Design review of a minibinder against a Pelagibacter biotin ligase

The starting design is a 72-residue minibinder that lays a sheet of four strands against biotin--[acetyl-CoA-carboxylase] ligase from an unclassified Candidatus Pelagibacter, or possibly one domain of that enzyme. Every structure and outcome described here is computed, and none is measured.

Target sequence: MDTLNINYDKINSTNLEAKNILLAHNVKKAVVTAEEQTSGKGRYGNKWISKKGNLYMSLVFQVKSYYHVKLLQFKILKLLKSVISNLLSEKTQIKVKYPNDILIQNRKVSGILVESINCYSKLYAIVGIGININNSPNTSKWKTIHLNKLLKIKVEPKEIEKKIRNKIKI

Starting design: DDVEELIEEEVSKEEFIEIKDELSKSEDSLPDDDGDDEAFVGKLTEEDGYDILEFFIKEDGKIYHFKVRVKD

Folding the sequences together gives this model.
């Protein structure tokens, strides 16, 4: 199964670029990453401040229905919690805040933005993932945290990307 | 495999409003989560290593209510 994999140094948003790629190539699966986003997005038009040093990744899946988009959303949230939890000590509080967020000690470490699009009589899910690794800008609504603030052995965004892609098999 | 469907039912607009209202009382983080036609209301229960989630899907002018159990 071939996955289209594209990395950018700087892009508007990985979700928007993933949509553009899907429209141009009609792929079954794609992964779009960026070192920095200039127009990173959260739910309801909220901004995701996307400085270098974090993971910004969008995944494209063909899905059967809107029900399966929701199941994919929940599956990816649980997978993200698992990947992050395995890096933390067992005493560190981590939880999923449905429908979109992972919290460590009640601070947002990761968020997802799931979008869907009909293209060529097929339904696709575009799952945008942001993980705070080296920095965590606060917003007016959320207190944040980043992984390398908590870890004795620092991790790189590429390491986390690999762990996620391996578990999803994309 | 990782998801067990507990409820799948078509609901009226009035039932949707009532169920969404009740779920939002148990979820402090949902005052602004209805920004579009695809409503989602999450309810988290951490019993026996499972999450119980409820959501709605609007399709073809109908509203469907789902309740699922998701493995950790």
């Amino acid at each position: 199964m071939d996955t289209l994999n594209i990395n950018y140094d700087k892009i508007n948003s990985t979700n928007l670029e993933a949509k553009n790629i899907l429209l141009a190539h009609n792929v079954k699966k794609a992964v779009v990453t960026a070192e920095e986003q200039t127009s990173g997005k959260g739910r309801y038009g909220n901004k995701w401040i996307s400085k270098k040093g974090n993971l910004y990744m969008s995944l494209v899946f063909q899905v059967k229905s809107y029900y399966h988009v929701k199941l994919l959303q929940f599956k990816i949230l649980k997978l993200l919690k698992s990947v992050i939890s395995n890096l933390l000590s067992e005493k560190t509080q981590i939880k999923v805040k449905y429908p979109n967020d992972i919290l460590i000690q009640n601070r947002k470490v990761s968020g997802i933005l799931v979008e869907s699009i009909n293209c060529y009589s097929k339904l696709y899910a575009i799952v945008g993932i942001g993980i705070n690794i080296n920095n965590s800008p606060n917003t007016s609504k959320w207190k944040t945290i980043h992984l390398n603030k908590l870890l004795k052995i620092k991790v790189e965004p590429k390491e986390i990307e690999k762990k996620i892609r391996n578990k999803i098999k994309i | 495999d990782d998801v067990e469907e507990l409820i799948e039912e078509e609901v009226s607009k009035e039932e949707f409003i009532e169920i969404k209202d009740e779920l939002s009382k148990s979820e402090d983080s949902l005052p602004d989560d209805d920004g579009d036609d695809e409503a989602f209301v999450g309810k988290l229960t951490e019993e026996d290593g499972y999450d119980i989630l409820e959501f709605f899907i609007k399709e073809d002018g109908k509203i469907y209510h789902f309740k699922v159990r998701v493995k950790d």

The binder's third strand runs along a helical face of the target. Binder L53, F55 and I57 cover target Y66, Y67, K70, F74 and Y98, while binder F66 adds a contact with Y67. At one end, binder D51 forms a salt bridge with target K78 and a hydrogen bond with Y98, and binder loop residues reach target Y44 and P99. Mutations always refer to the binder. Each mutant is compared with the parent sequence, meaning the best design up to that point.

G42S+D51Y ranks worse than the starting design. Binder G42 has no consistent contact to lose, but tyrosine at 51 removes the charge that pairs with target K78. The mutant cannot be placed reliably, so its contacts offer no explanation and neither mutation can be singled out.

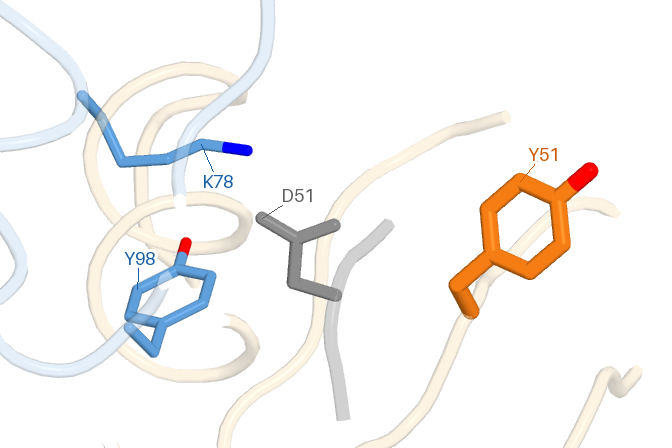
D51Y near target K78 and Y98, with the mutant overlaid on the earlier pose, the old side chain in gray, the new one in orange and target residues in blue. Each close-up shows one of several predicted models, with close polar atoms joined by dashes; some don't hold up in repeat predictions, and the text doesn't count them.

With I57V+F66Y, the modelled interaction gets stronger. The shorter binder V57 keeps target Y66 but lets go of Y67, while the new tyrosine holds an aromatic ring against Y67. The binder resettles, gaining a hydrogen bond from its E5 to target Y67 and contacts from its L30 and F40 to target K97 and Y98. Binder V3 loses target L71, and binder D51 loses Y98. The benefit may lie in this overall seating, and the pair is carried forward in the parent sequence.

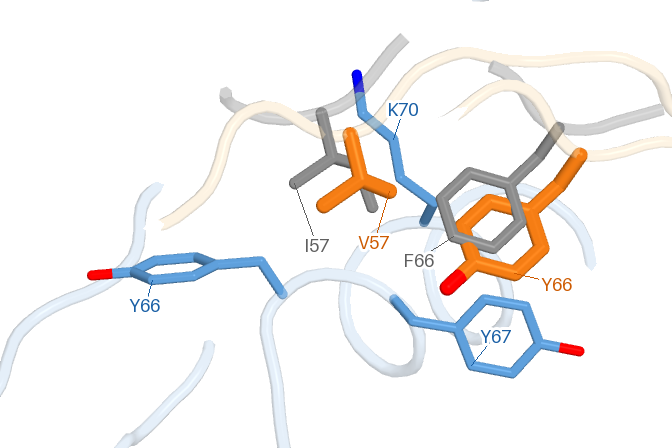
I57V+F66Y beside target Y66, Y67 and K70.

E5A+L44Q+L53E is far inferior by the score, and no dependable placement emerges. Alanine cannot make the hydrogen bond from binder E5 to target Y67. The two leucines lie against target F74 and Y98, with L44 also reaching V96. Putting an amide and an acid on that largely nonpolar patch is a plausible cause, since both are costly to take out of water.

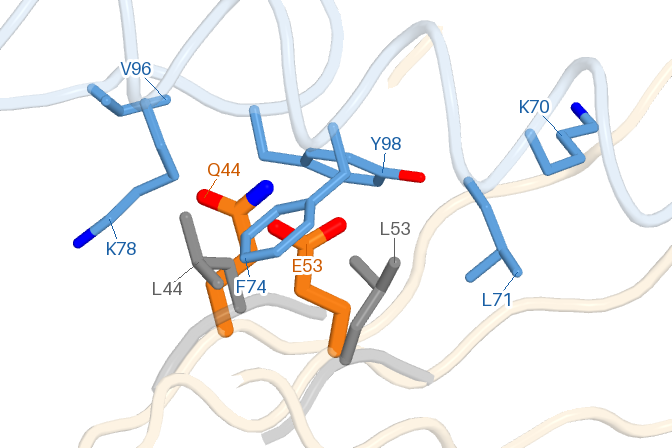
L53E and L44Q overlaid on the earlier pose, with target K70, L71, F74, K78, V96 and Y98.

L30V+L44M+D51Y ranks better. Binder position 30 moves from target K97 to P99, and the flexible, nonpolar M44 retains F74, V96 and Y98. Binder Y51 trades the salt bridge for packing against target F74 and K78, whose long hydrocarbon stem can suit a ring. As the binder adjusts, its E46 also loses a salt bridge to K78, and its K71 gains a backbone hydrogen bond to that lysine. All three mutations enter the parent sequence. D51Y has now appeared in both a loss and a gain, so its value may depend on the surrounding residues.

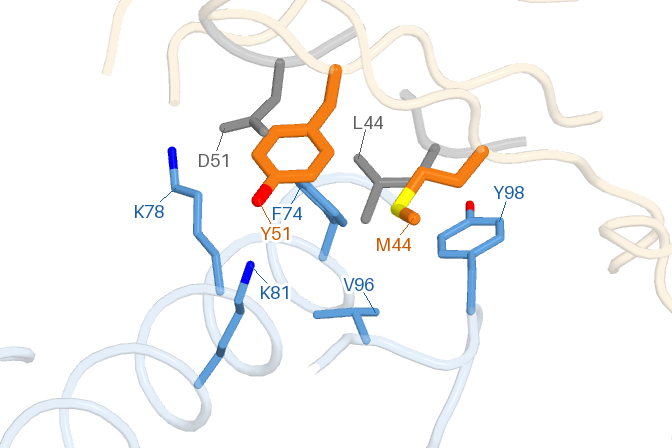
L44M and D51Y with target F74, K78, K81, V96 and Y98.

The modelled interaction weakens with D34Y+Y66R+K71R, and the binder adopts a different pose. Binder position 34 gives up a salt bridge to target R43 and contact with Y44, and the arginine at 66 no longer holds target Y67. The backbone hydrogen bond of binder position 71 switches from target K78 to H68. Losing both an acid and a ring probably leaves the earlier pose poorly anchored.

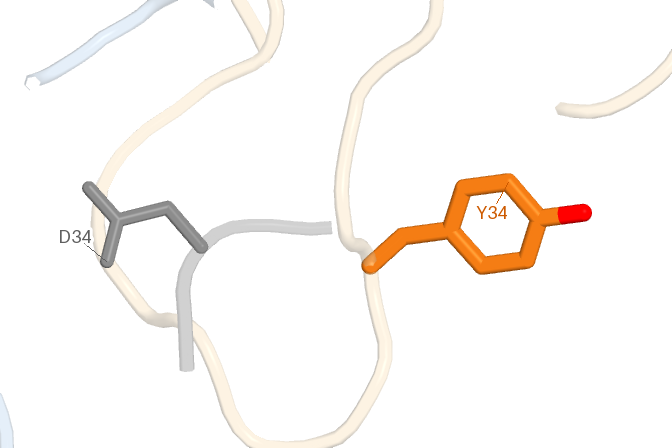
D34Y, with the old binder superposed on the new pose and no target residue near enough to draw.

For D33W+E54L, the ranking is far worse. Binder position 33 leaves target Y44 for P99, and position 54 loses its marginal contact with Y98. In the shifted complex, binder E8 replaces E5 at target Y67 and binder V41 meets Y98, but binder M44 comes off F74. The bulky tryptophan may unseat the sheet, though it is not tested alone.

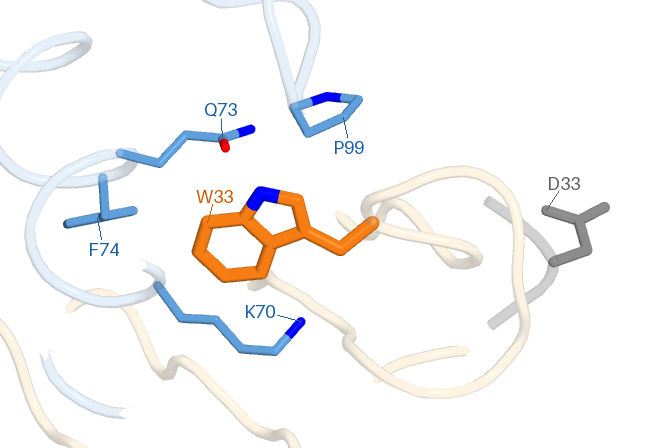
D33W with target K70, Q73, F74 and P99, the old binder superposed on the new pose.

E5I+D34W+V70W is inferior by the score. Binder I5 still touches target Y67 but cannot hydrogen-bond to it, W34 abandons target R43 and Y44, and W70 lies against target K75 instead of F74. The binder slides, so that its M44 trades target V96 for K78, its Y51 leaves F74 and its L53 leaves Y98. The added bulk appears to displace useful contacts.

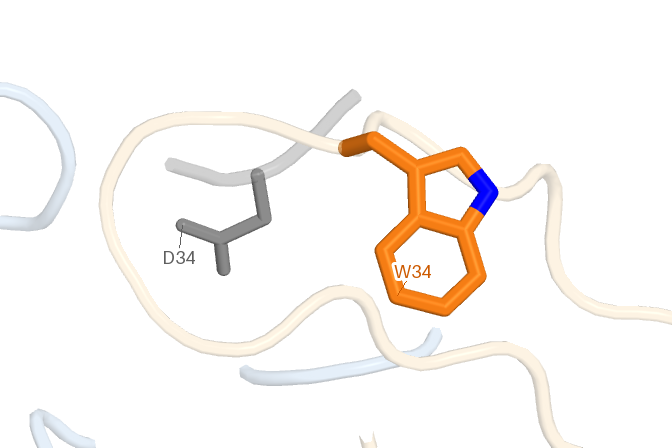
D34W after superposing the old binder on the new pose, with no target residue within drawing range.

G42L+Y51L makes the modelled interaction much weaker. Binder L42 loses the glycine's faint contact with target Y98, and L51 turns to Y98, leaving F74 and K78. The repositioned binder gains contacts at target Y66 and K70 and a salt bridge from its D72 to K78. However, binder E5, M44 and L53 lose packing with target Y67, V96 and Y98, respectively. Leucine may be a poor substitute for the broad ring at 51, or may crowd the loop at 42.

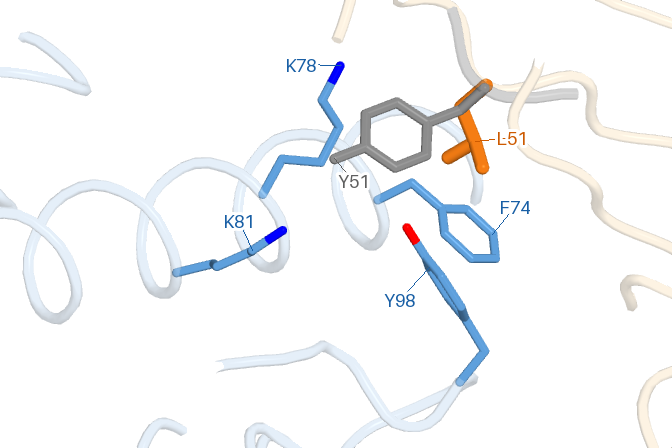
Y51L among target F74, K78, K81 and Y98.

P31Y ranks worse. Neither side chain engages the target consistently, while binder D32 gains target Y44 and binder F55 loses L71. These small changes do not explain the result, although proline's rigidity may help shape the loop.

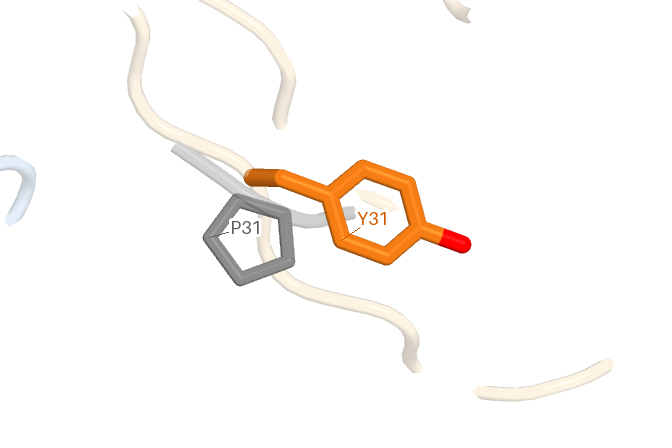
P31Y, with the old binder overlaid on the new pose and no target residue close enough to show.

The mutant Y51H+F55L+F56Y has a weaker modelled interaction. Binder H51 keeps target F74 and K78 and adds a hydrogen bond to the lysine. Binder L55 keeps target Y67 and L71 but loses K70, as does position 56, which only grazed it. The binder moves, gaining loop contacts with target Y44, Y66 and K70, while its E5 leaves Y67 and its M44 leaves V96. The new hydrogen bonds apparently do not make up for these losses.

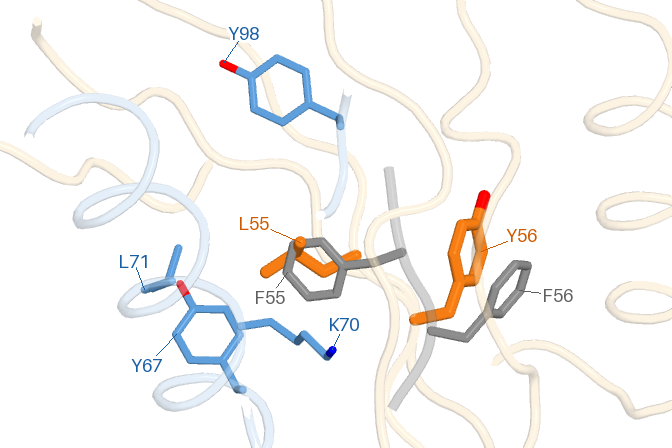
F55L and F56Y near target Y67, K70, L71 and Y98.

M44F+F55Q+Y66W ranks far worse, and the prediction finds no trustworthy binding arrangement. In the parent sequence, M44 covers target F74, V96 and Y98, F55 covers Y67, K70 and L71, and binder Y66 meets Y67. The mutations enlarge two of these side chains and make the central one polar. Either crowding or lost nonpolar coverage could be responsible.

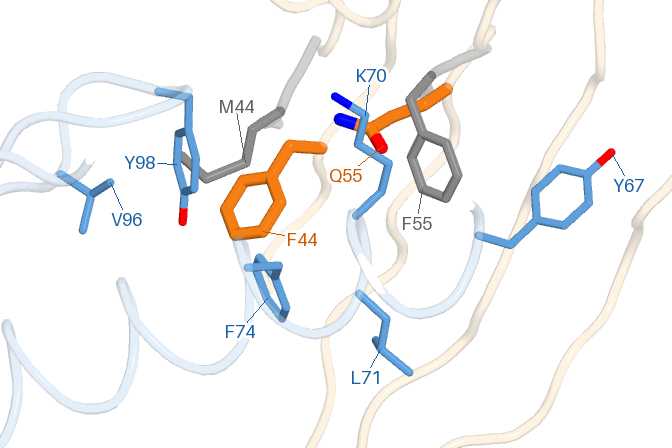
M44F and F55Q with target Y67, K70, L71, F74, V96 and Y98.

By the score, K43D+Y66F is far inferior, and its placement is also uncertain. Binder K43 only brushes target Y98, and phenylalanine at 66 already contacts target Y67 in the starting design. The charge reversal may disturb the binder's strand, or the hydroxyl may matter in this background, but the contacts cannot distinguish these possibilities.

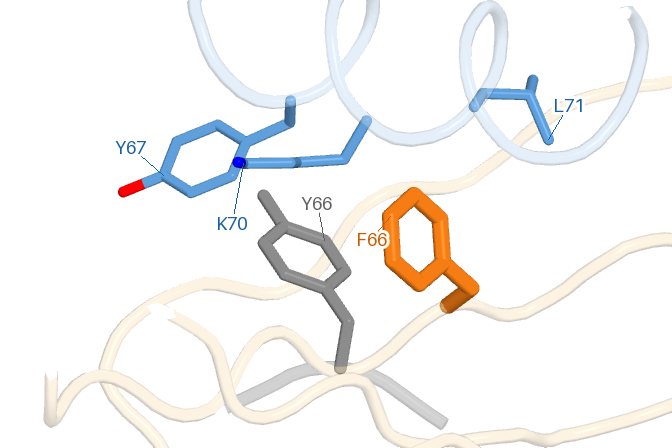
Y66F next to target Y67, K70 and L71.

D72N leaves the ranking essentially unchanged. Both acid and amide only skim target K78, suggesting that the binder's terminal charge contributes little in this pose. The parent sequence is retained.

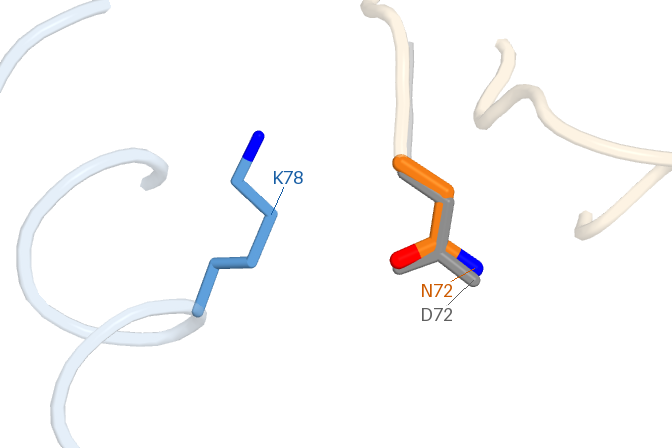
D72N beside target K78.

With D1W+F40D, the modelled interaction gets weaker. The previously unengaged binder position 1 now touches target F74, K75 and K78. Binder D40 keeps P99 and adds a salt bridge to target K70 and a backbone hydrogen bond to Y44. The accompanying shift brings further contacts with target Y67, F74 and K78, but pulls binder E5 off Y67 and binder M44 off V96. Attractive local contacts seem to come at the expense of the overall fit.

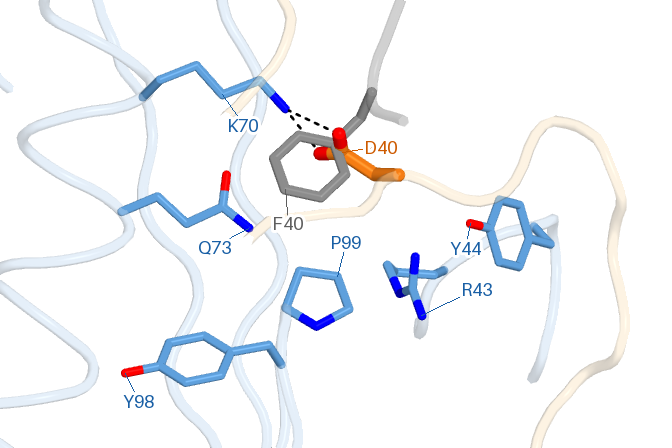
F40D with target R43, Y44, K70, Q73, Y98 and P99.

G42S alone is superior by the score. Where glycine hardly reaches target Y98, serine rests against it and forms a hydrogen bond. The nearby binder loop also engages, with a backbone hydrogen bond from P31 to target Y44 and salt bridges from D32 to target R43 and K70. Binder M44, F55 and V57 lose target V96, L71 and Y67, respectively. A small hydroxyl plausibly suits the polar edge of Y98. The mutation joins the parent sequence, although it ranked worse when paired with D51Y in the starting design, which suggests that the background matters.

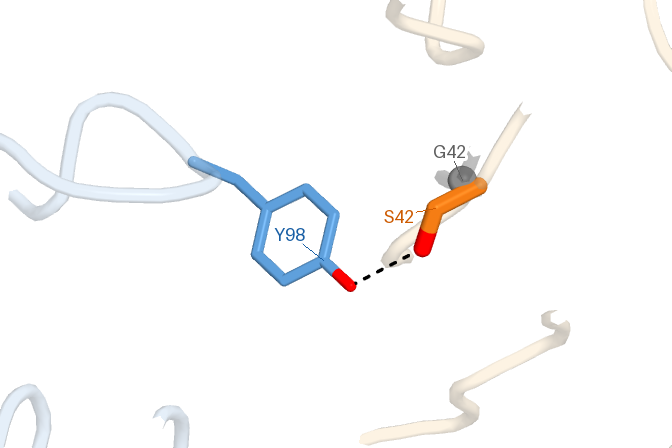
G42S beside target Y98.

Y66W ranks about the same and is not adopted. The larger ring keeps target Y67, while binder D1 gains a salt bridge to target K75 and binder E59 a hydrogen bond to the backbone of target Y66. Tryptophan is tolerated here, which makes it a less likely culprit in M44F+F55Q+Y66W.

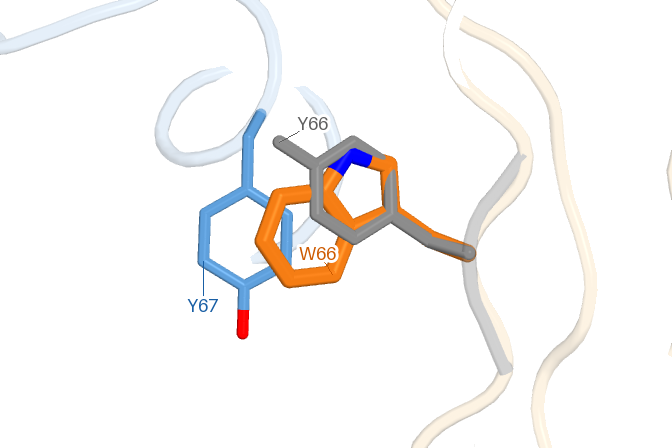
Y66W against target Y67.

D34W+M44F+D72E gives a much weaker modelled interaction. Binder W34 loses the salt bridge to target R43 and merely grazes K70, while E72 stays marginal at K78. Binder F44 adds target V96 to F74 and Y98, but binder S42 loses its hydrogen bond to Y98, and binder E5 and V68 lose packing with Y67. The missing acid and the stiffer ring at 44 are both plausible causes.

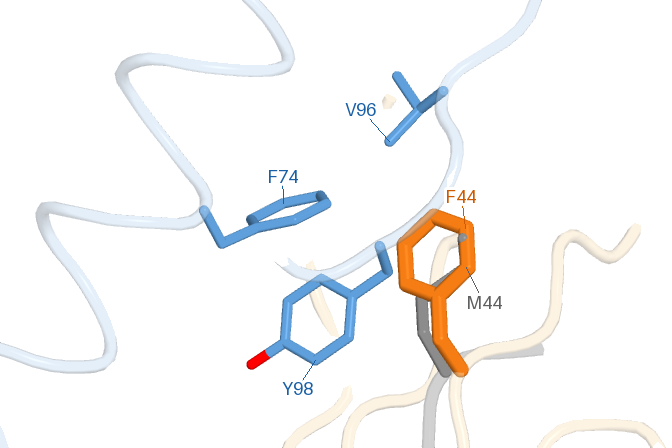
M44F with target F74, V96 and Y98.

The best design overall combines L30V+G42S+L44M+D51Y+I57V+F66Y. It ranks far better than the starting design, and its interface is predicted with confidence.

Final design: DDVEELIEEEVSKEEFIEIKDELSKSEDSVPDDDGDDEAFVSKMTEEDGYYILEFFVKEDGKIYHYKVRVKD

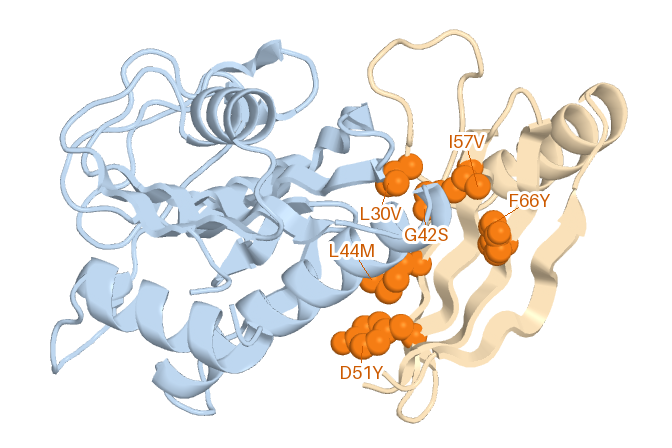
The whole final complex, with the target in pale blue, the binder in pale orange and side chains that differ from the start as orange spheres.

The predictions favor a nonpolar sheet face with polar contacts around its edge. Binder M44, L53 and V70 cover the patch around target F74 and Y98, and binder Y51 spans F74 and K78. Target Y66, Y67 and K70 are met by a ring at binder position 55, a small hydrophobe at 57 and an aromatic residue at 66, where tyrosine and tryptophan rank alike. At the edge, the favored arrangement has binder E5 hydrogen-bonding to target Y67, a small hydroxyl at 42 for target Y98, proline at 31, and acids at 32 and 34 facing target R43, with D32 also reaching K70.

The predictions disfavor polar replacements at binder positions 44, 53 and 55, phenylalanine at 44, and large aromatics at loop positions 31, 33 and 34. Except for P31Y, these cautions come from combined mutations and remain inferences. They also argue against pursuing new contacts that shift the binder and pull its E5 away from target Y67.